Editing a minibinder against a MerR family transcriptional regulator

The target was a MerR family transcriptional regulator from Alphaproteobacteria, possibly a single domain of it.

Target sequence: MPNQKTQQDLLTIREMCEAFDVTPRTLRFYESKELLFPLRDGQKRLFTRRDRGRLKLILRGKRFGFALEEIRQLLDLYDRGDQQEQQLTRTYQIARERLAQMEQQRDELNEAIAELKNQLEWGADVIASFRRPAAE

Starting binder sequence: MREDEIYEKLDELADSGNPIAIFFRKAEQKLFDDLPENGDPEDNEEALEFHLRRLREALEKVR

A model of the two together, with the target as the first chain:
């Protein structure tokens, strides 16, 4: 693929894993799926600044529940700057659905937290009742 | 041997034509291809750990 010779912007597999908290097999997987395009210096993989930006977008898309093909379409739009209205509309619809799911999960968690707080208040009252003197 | 070192050695041997290394690279690609569209290697960790263990053992036998 493109051969960039800018040495000061290159990261090894290990440096990429440390910077993004990913495993070498994850980077290798994304390369096999043509989402990352590291330069090759013999057997070594050297990840460019562009690869770092692409990995950020990949990880963000995964966090939002996008499939890898949807992530690829997003990366292609980002790289080209071309208008892909139909693809953007589809991506927007998927993101809206995911947002609704995340909001539902947030609401369910808030309910569980409130329930736990109530149980802790009752538990504190019960513990306090065990410590009361028998003067009553 | 670290996982990144394993992959570097695998690629060195496969690029030089080692047929065992080529076999392992093809096996890895199949494991990746079998993942669901929204999956990651962590979703098939047992198979990939087994593959990596066998690969590590094979690399230790290369002279």
């Amino acid at each position: 693929m493109p051969n960039q010779k800018t040495q000061q912007d290159l990261l090894t597999i290990r440096e990429m894993c440390e910077a993004f908290d990913v495993t070498p097999r994850t980077l290798r997987f994304y390369e096999s799926k043509e989402l990352l395009f590291p330069l090759r210096d013999g057997q070594k993989r050297l990840f460019t600044r562009r690869d770092r930006g692409r990995l950020k977008l990949i990880l963000r898309g995964k966090r939002f529940g996008f499939a890898l093909e949807e992530i690829r379409q997003l990366l292609d739009l980002y790289d080209r700057g071309d208008q892909q209205e139909q693809q953007l509309t589809r991506t927007y619809q998927i993101a809206r659905e995911r947002l609704a799911q995340m909001e539902q999960q947030r609401d369910e968690l808030n309910e569980a937290i409130a329930e736990l707080k109530n149980q802790l208040e009752w538990g504190a009252d019960v513990i306090a009742s065990f410590r009361r003197p028998a003067a009553e | 041997m670290r996982e990144d070192e394993i992959y570097e050695k695998l690629d060195e041997l496969a690029d030089s034509g080692n047929p065992i290394a080529i076999f392992f690279r093809k096996a890895e690609q199949k494991l990746f291809d079998d993942l669901p569209e929204n999956g990651d290697p962590e979703d098939n960790e047992e198979a990939l750990e087994f593959h990596l263990r066998r690969l590590r053992e094979a690399l230790e036998k290369v002279r």

All structures and binding effects described here were computed, and none was measured.

Variant 1. E8L replaced a glutamate in the binder's first helix that only grazed target Q43 and K44. The edit was predicted to weaken binding greatly, and the variant could not be placed reliably on the target. Leucine probably suited this polar, positively charged edge less well than an acid, although so faint a contact hardly explained the size of the loss.

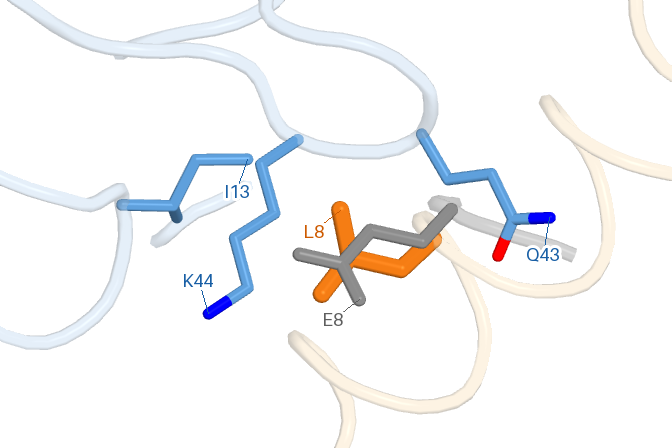
E8L beside target I13, Q43 and K44, with the old side chain gray, the new one orange and target residues blue, as in every close-up. In every panel, a dashed line is a polar contact in that particular model; some don't hold up in repeat predictions, and the text doesn't count them.

Variant 2. D11N and D33F removed two binder acids: D11 had formed salt bridges with target R28 and R45, and D33 with target K33. The modelled interface deteriorated sharply, leaving no dependable binding mode. Neither replacement could form a salt bridge, a likely cause, but their effects could not be separated.

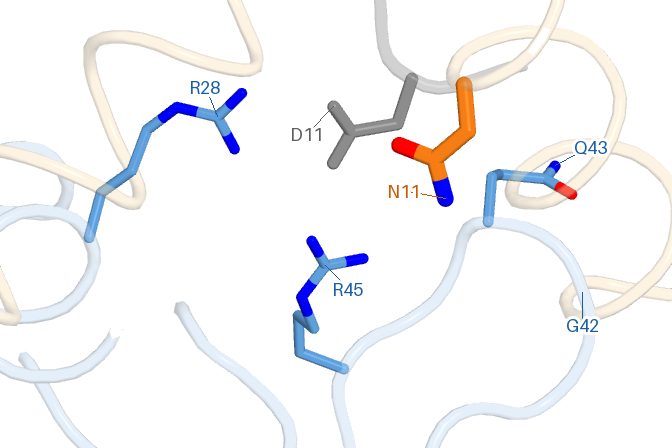
D11N near target R28, G42, Q43 and R45, overlaid on the parent's pose.

Variant 3. R2F replaced a binder arginine lying near the like charge of target R14, while E28D shortened a second-helix glutamate that lay against target R28 and paired with its charge. The combination was expected to hurt badly. The binder's position became uncertain. Aspartate may have fallen short of R28, outweighing any relief of repulsion, or the phenylalanine may itself have been unsuitable.

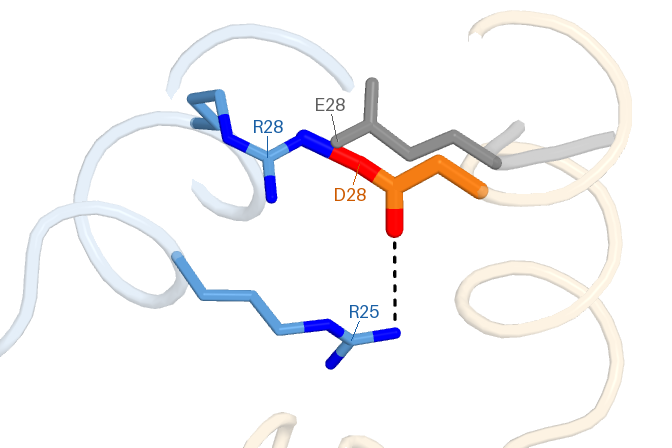
E28D with target R25 and R28.

Variant 4. Y7W enlarged the binder ring resting on target P24, R25 and R28, and N38E changed a loop residue touching target A67. By the score, this variant was far inferior to the parent sequence. No trustworthy arrangement emerged. Tryptophan may have been too bulky for the tyrosine's site, though the new loop charge could also have contributed.

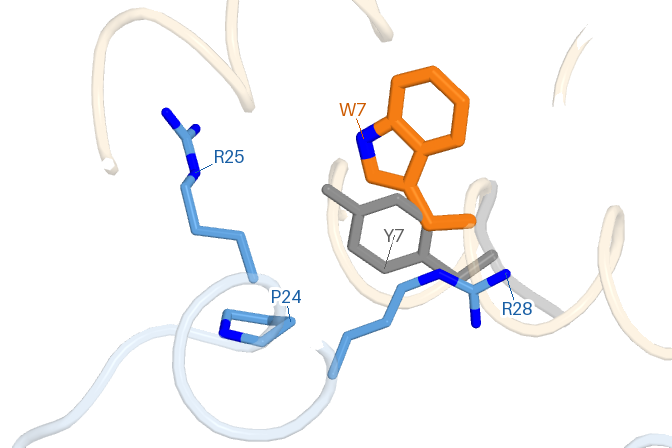
Y7W among target P24, R25 and R28, overlaid on the parent's pose.

Variant 5. D11N again neutralized the partner of target R28 and R45, now alongside E37Q, at a loop residue whose backbone hydrogen-bonded to that of target L68. The pair was predicted to impair binding severely, with no well-defined complex. Because glutamine could in principle keep a backbone bond, suspicion fell on the lost charge at binder position 11.

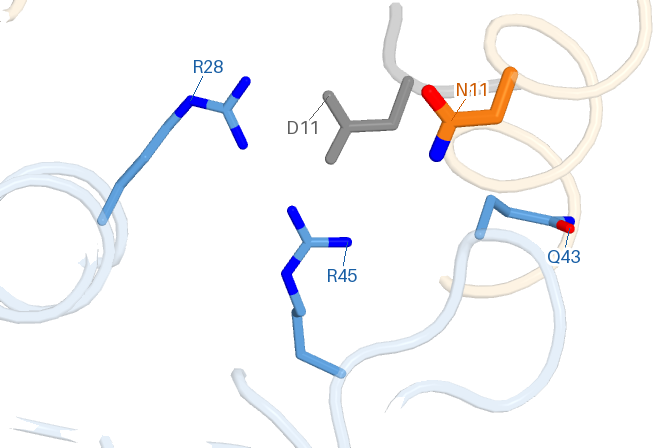
D11N near target R28, Q43 and R45, overlaid on the parent's pose.

Variant 6. Y7E exchanged the ring lying against target P24, R25 and R28 for an acid. The modelled interface deteriorated greatly, and the binder found no settled position. Despite the nearby arginines, negative charge apparently could not replace a flat ring covering the proline and the arginines' hydrocarbon stems.

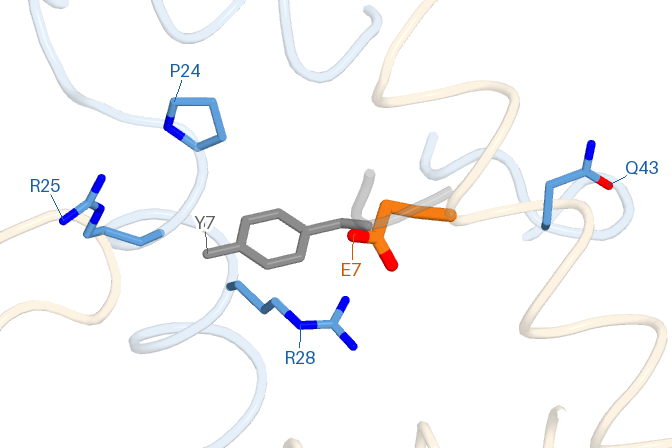
Y7E with target P24, R25, R28 and Q43, overlaid on the parent's pose.

Variant 7. E28I replaced a salt-bridge partner of target R28, and E45Y changed a third-helix residue that just brushed target R25. A large weakening of binding was predicted, and the docking was unreliable. Isoleucine offered R28 no polar group, a plausible cause, although the tyrosine was never tested alone.

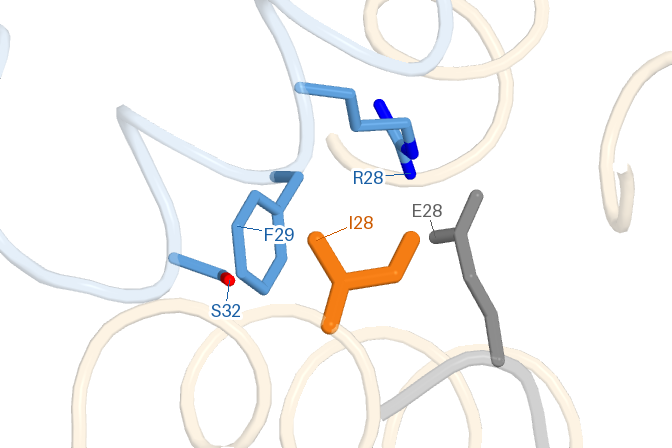
E28I near target R28, F29 and S32, overlaid on the parent's pose.

Variant 8. R2Y removed the positive charge near target R14, and G39S added a side chain to a loop glycine in marginal contact with target F29, K62 and L68. Together they were expected to hurt. Again no credible complex formed. The contacts gave no clear explanation, though the loop may have needed glycine's flexibility.

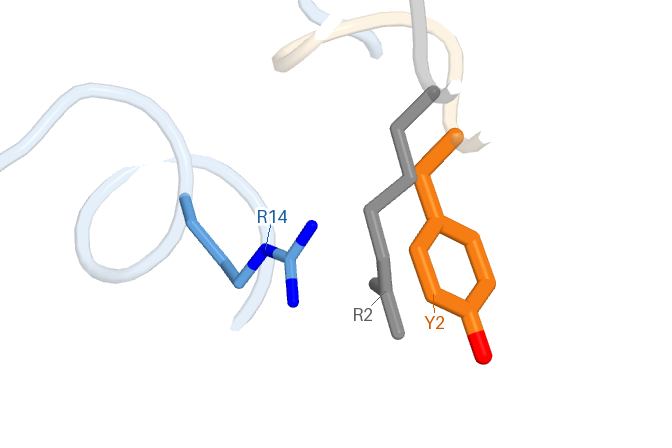
R2Y beside target R14.

Variant 9. L48F put a ring on the binder's third helix, where leucine had scarcely reached target R25. This edit was predicted to strengthen binding. F48 lay against R25, while binder D40 gained contact with target F29 and binder D43 formed a salt bridge with target K62. An aromatic face suits arginine, and it may also have helped seat the neighboring loop. This variant became the parent sequence.

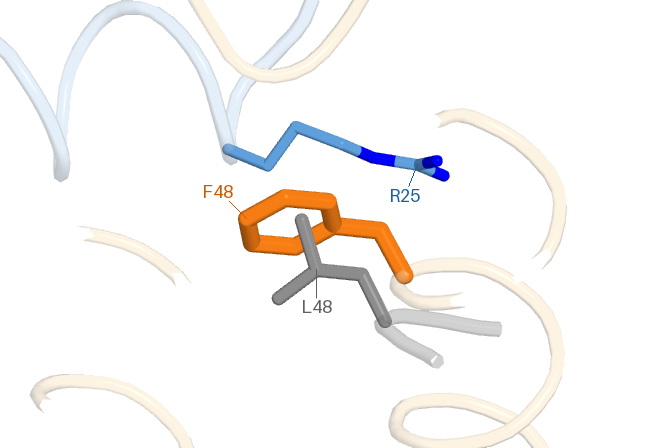
L48F beside target R25.

Variant 10. Y7D replaced the ring on target P24, R25 and R28, and D11E lengthened the acid bridging target R28 and R45. Binding was predicted to weaken drastically, and the model gave no secure placement. Loss of the ring was a likely cause, as in variant 6, so the effect of the longer acid remained unknown.

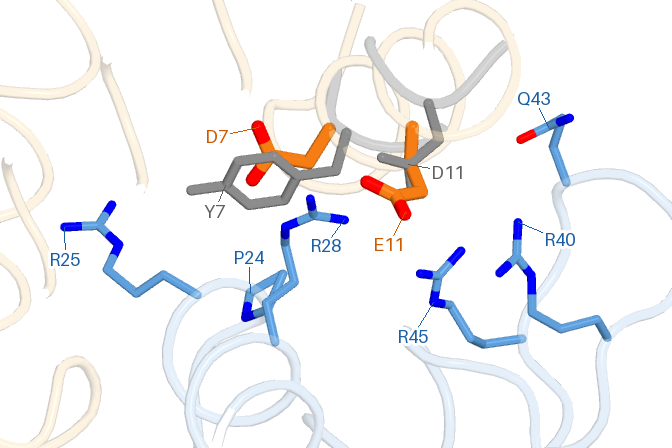
Y7D and D11E with target P24, R25, R28, R40, Q43 and R45, overlaid on the parent's pose.

Variant 11. E45P changed a residue at the fringe of target R25, and E49D shortened the acid paired with that arginine. The modelled interface improved. D49 kept the salt bridge and P45 remained peripheral; binder E42 gained contact with target T23, while binder D40 lost its bridge to target K62. Proline may have steadied the start of the third helix, or the shorter acid may have held R25 more firmly. Both edits entered the parent sequence.

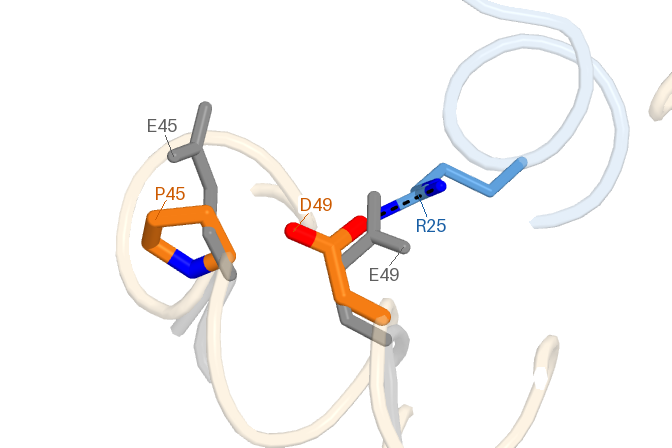
E45P and E49D near target R25.

Variant 12. E8F replaced the glutamate skirting target Q43 and K44, and D43K reversed the loop charge paired with target K62. The variant was greatly inferior by the score. F8 settled against Q43 and K44, but binder K43 made no lasting contact. Binder D40 regained K62 while losing its contact with target F29 and its hydrogen bond to Y30. New bridges from binder D4 and E5 to target R14 did not compensate. Repulsion from K62 was plausible, but variant 1 also cast doubt on a hydrophobic residue at position 8.

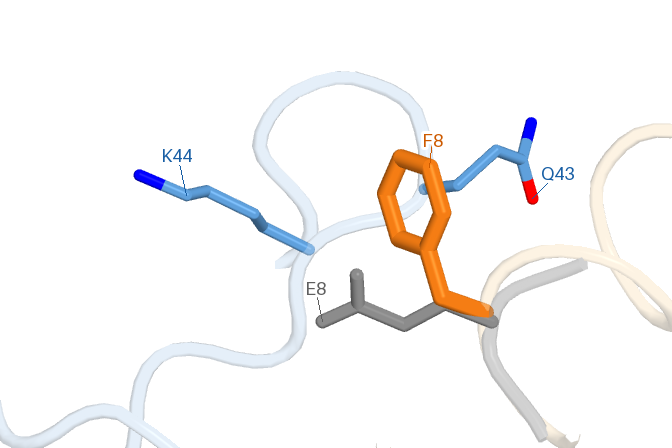
E8F beside target Q43 and K44.

Variant 13. D33Y replaced the second-helix acid paired with target K33. It was expected to hurt considerably. Y33 touched target F29 and S32 and made a backbone hydrogen bond with K33, but the salt bridge disappeared. Binder F32 lost contact with target R28 and F29, and binder E28 no longer lay against R28. The ring seemed to displace useful packing as well as remove a charge, consistent with D33F in variant 2.

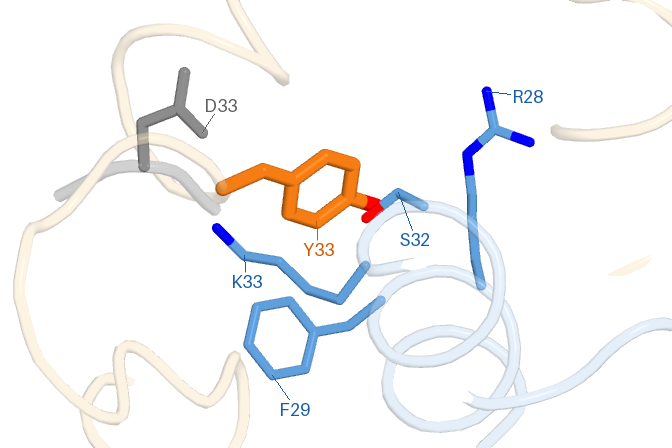
D33Y with target R28, F29, S32 and K33.

Variant 14. E8I altered the residue bordering target Q43 and K44, and E42K reversed the charge of a loop residue hydrogen-bonded to target T23 and T26. These edits were predicted to impair binding heavily. I8 stayed marginal, binder K42 held no steady contact, and binder D40 lost its packing against target Y30. Lysine cannot accept hydrogen bonds from the threonines, a likely penalty, though position 8 had also lost its acid again.

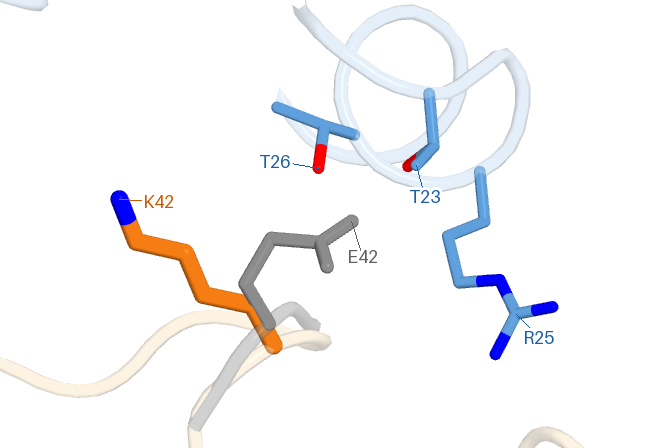
E42K near target T23, R25 and T26.

Variant 15. E28Q neutralized a partner of target R28, and E42D shortened the acid bonded to target T23 and T26. The pair was predicted to improve binding. Binder Q28 hydrogen-bonded to R28, suggesting that a long polar side chain sufficed there. D42 kept its threonine bonds and added one to the T23 backbone, while binder D40 touched T26 and recovered its bridge to target K62. Binder D15 lost a bridge to target R40. A closer-fitting loop may have explained the gain, though neither edit was isolated. Both were carried into the parent sequence.

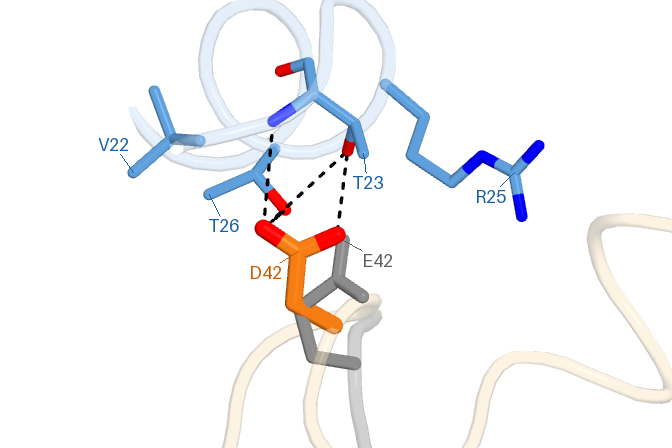
E42D with target V22, T23, R25 and T26.

Variant 16. Y7D replaced the ring on target P24, R25 and R28, and D49V removed an acid paired with R25. The modelled interface deteriorated. Binder D7 formed a salt bridge with R28 but left P24 and R25, and V49 hardly reached R25. The new bridge apparently could not repay the lost ring and charge pair, and the parent sequence was kept.

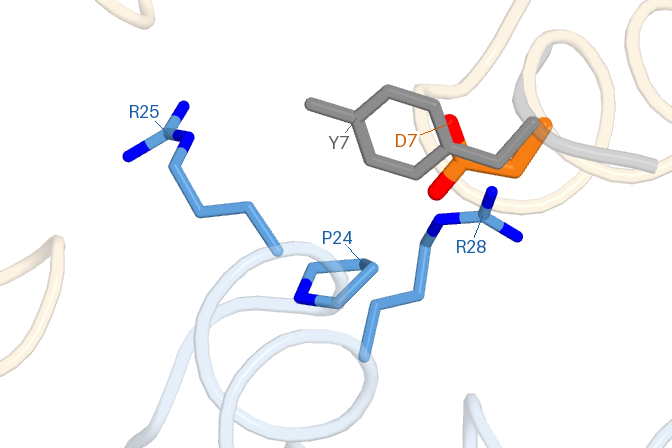
Y7D with target P24, R25 and R28.

Variant 15 was the best overall, carrying E28Q, E42D, E45P, L48F and E49D. It was far superior to the starting design by the score, and its interface was predicted with confidence.

Final binder sequence: MREDEIYEKLDELADSGNPIAIFFRKAQQKLFDDLPENGDPDDNPEAFDFHLRRLREALEKVR

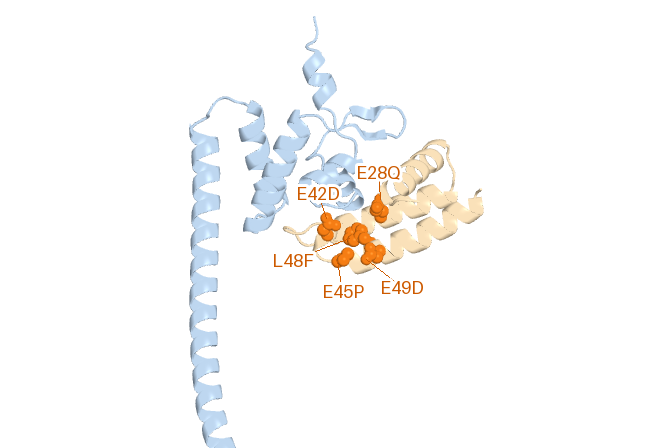
The final complex, with the target pale blue, the binder pale orange and side chains that differ from the start as orange spheres.

The predictions favored a binder that met this basic surface with acids and a few well-placed rings. Binder Y7 covered target P24, R25 and R28, F48 rested on R25, and F32, never edited, lay against R28, F29 and S32. Around them, binder E3 and D49 paired with target R25, D11 with R28 and R45, D33 with K33, and D40 and D43 with K62. The best design also had a short acid at binder position 42 for target T23 and T26, a long polar side chain at 28 for R28, and proline at 45, although these arrived in paired edits.

The predictions argued most directly against an acid at binder position 7, leucine at 8 and tyrosine at 33, each tested alone. Paired edits gave weaker grounds for avoiding a neutral residue at 11, lysine at 42 or 43, and aromatic residues at 2. Added hydrophobic surface was favored at position 48, where it complemented the existing contacts, but in no variant where it replaced an acid facing the target.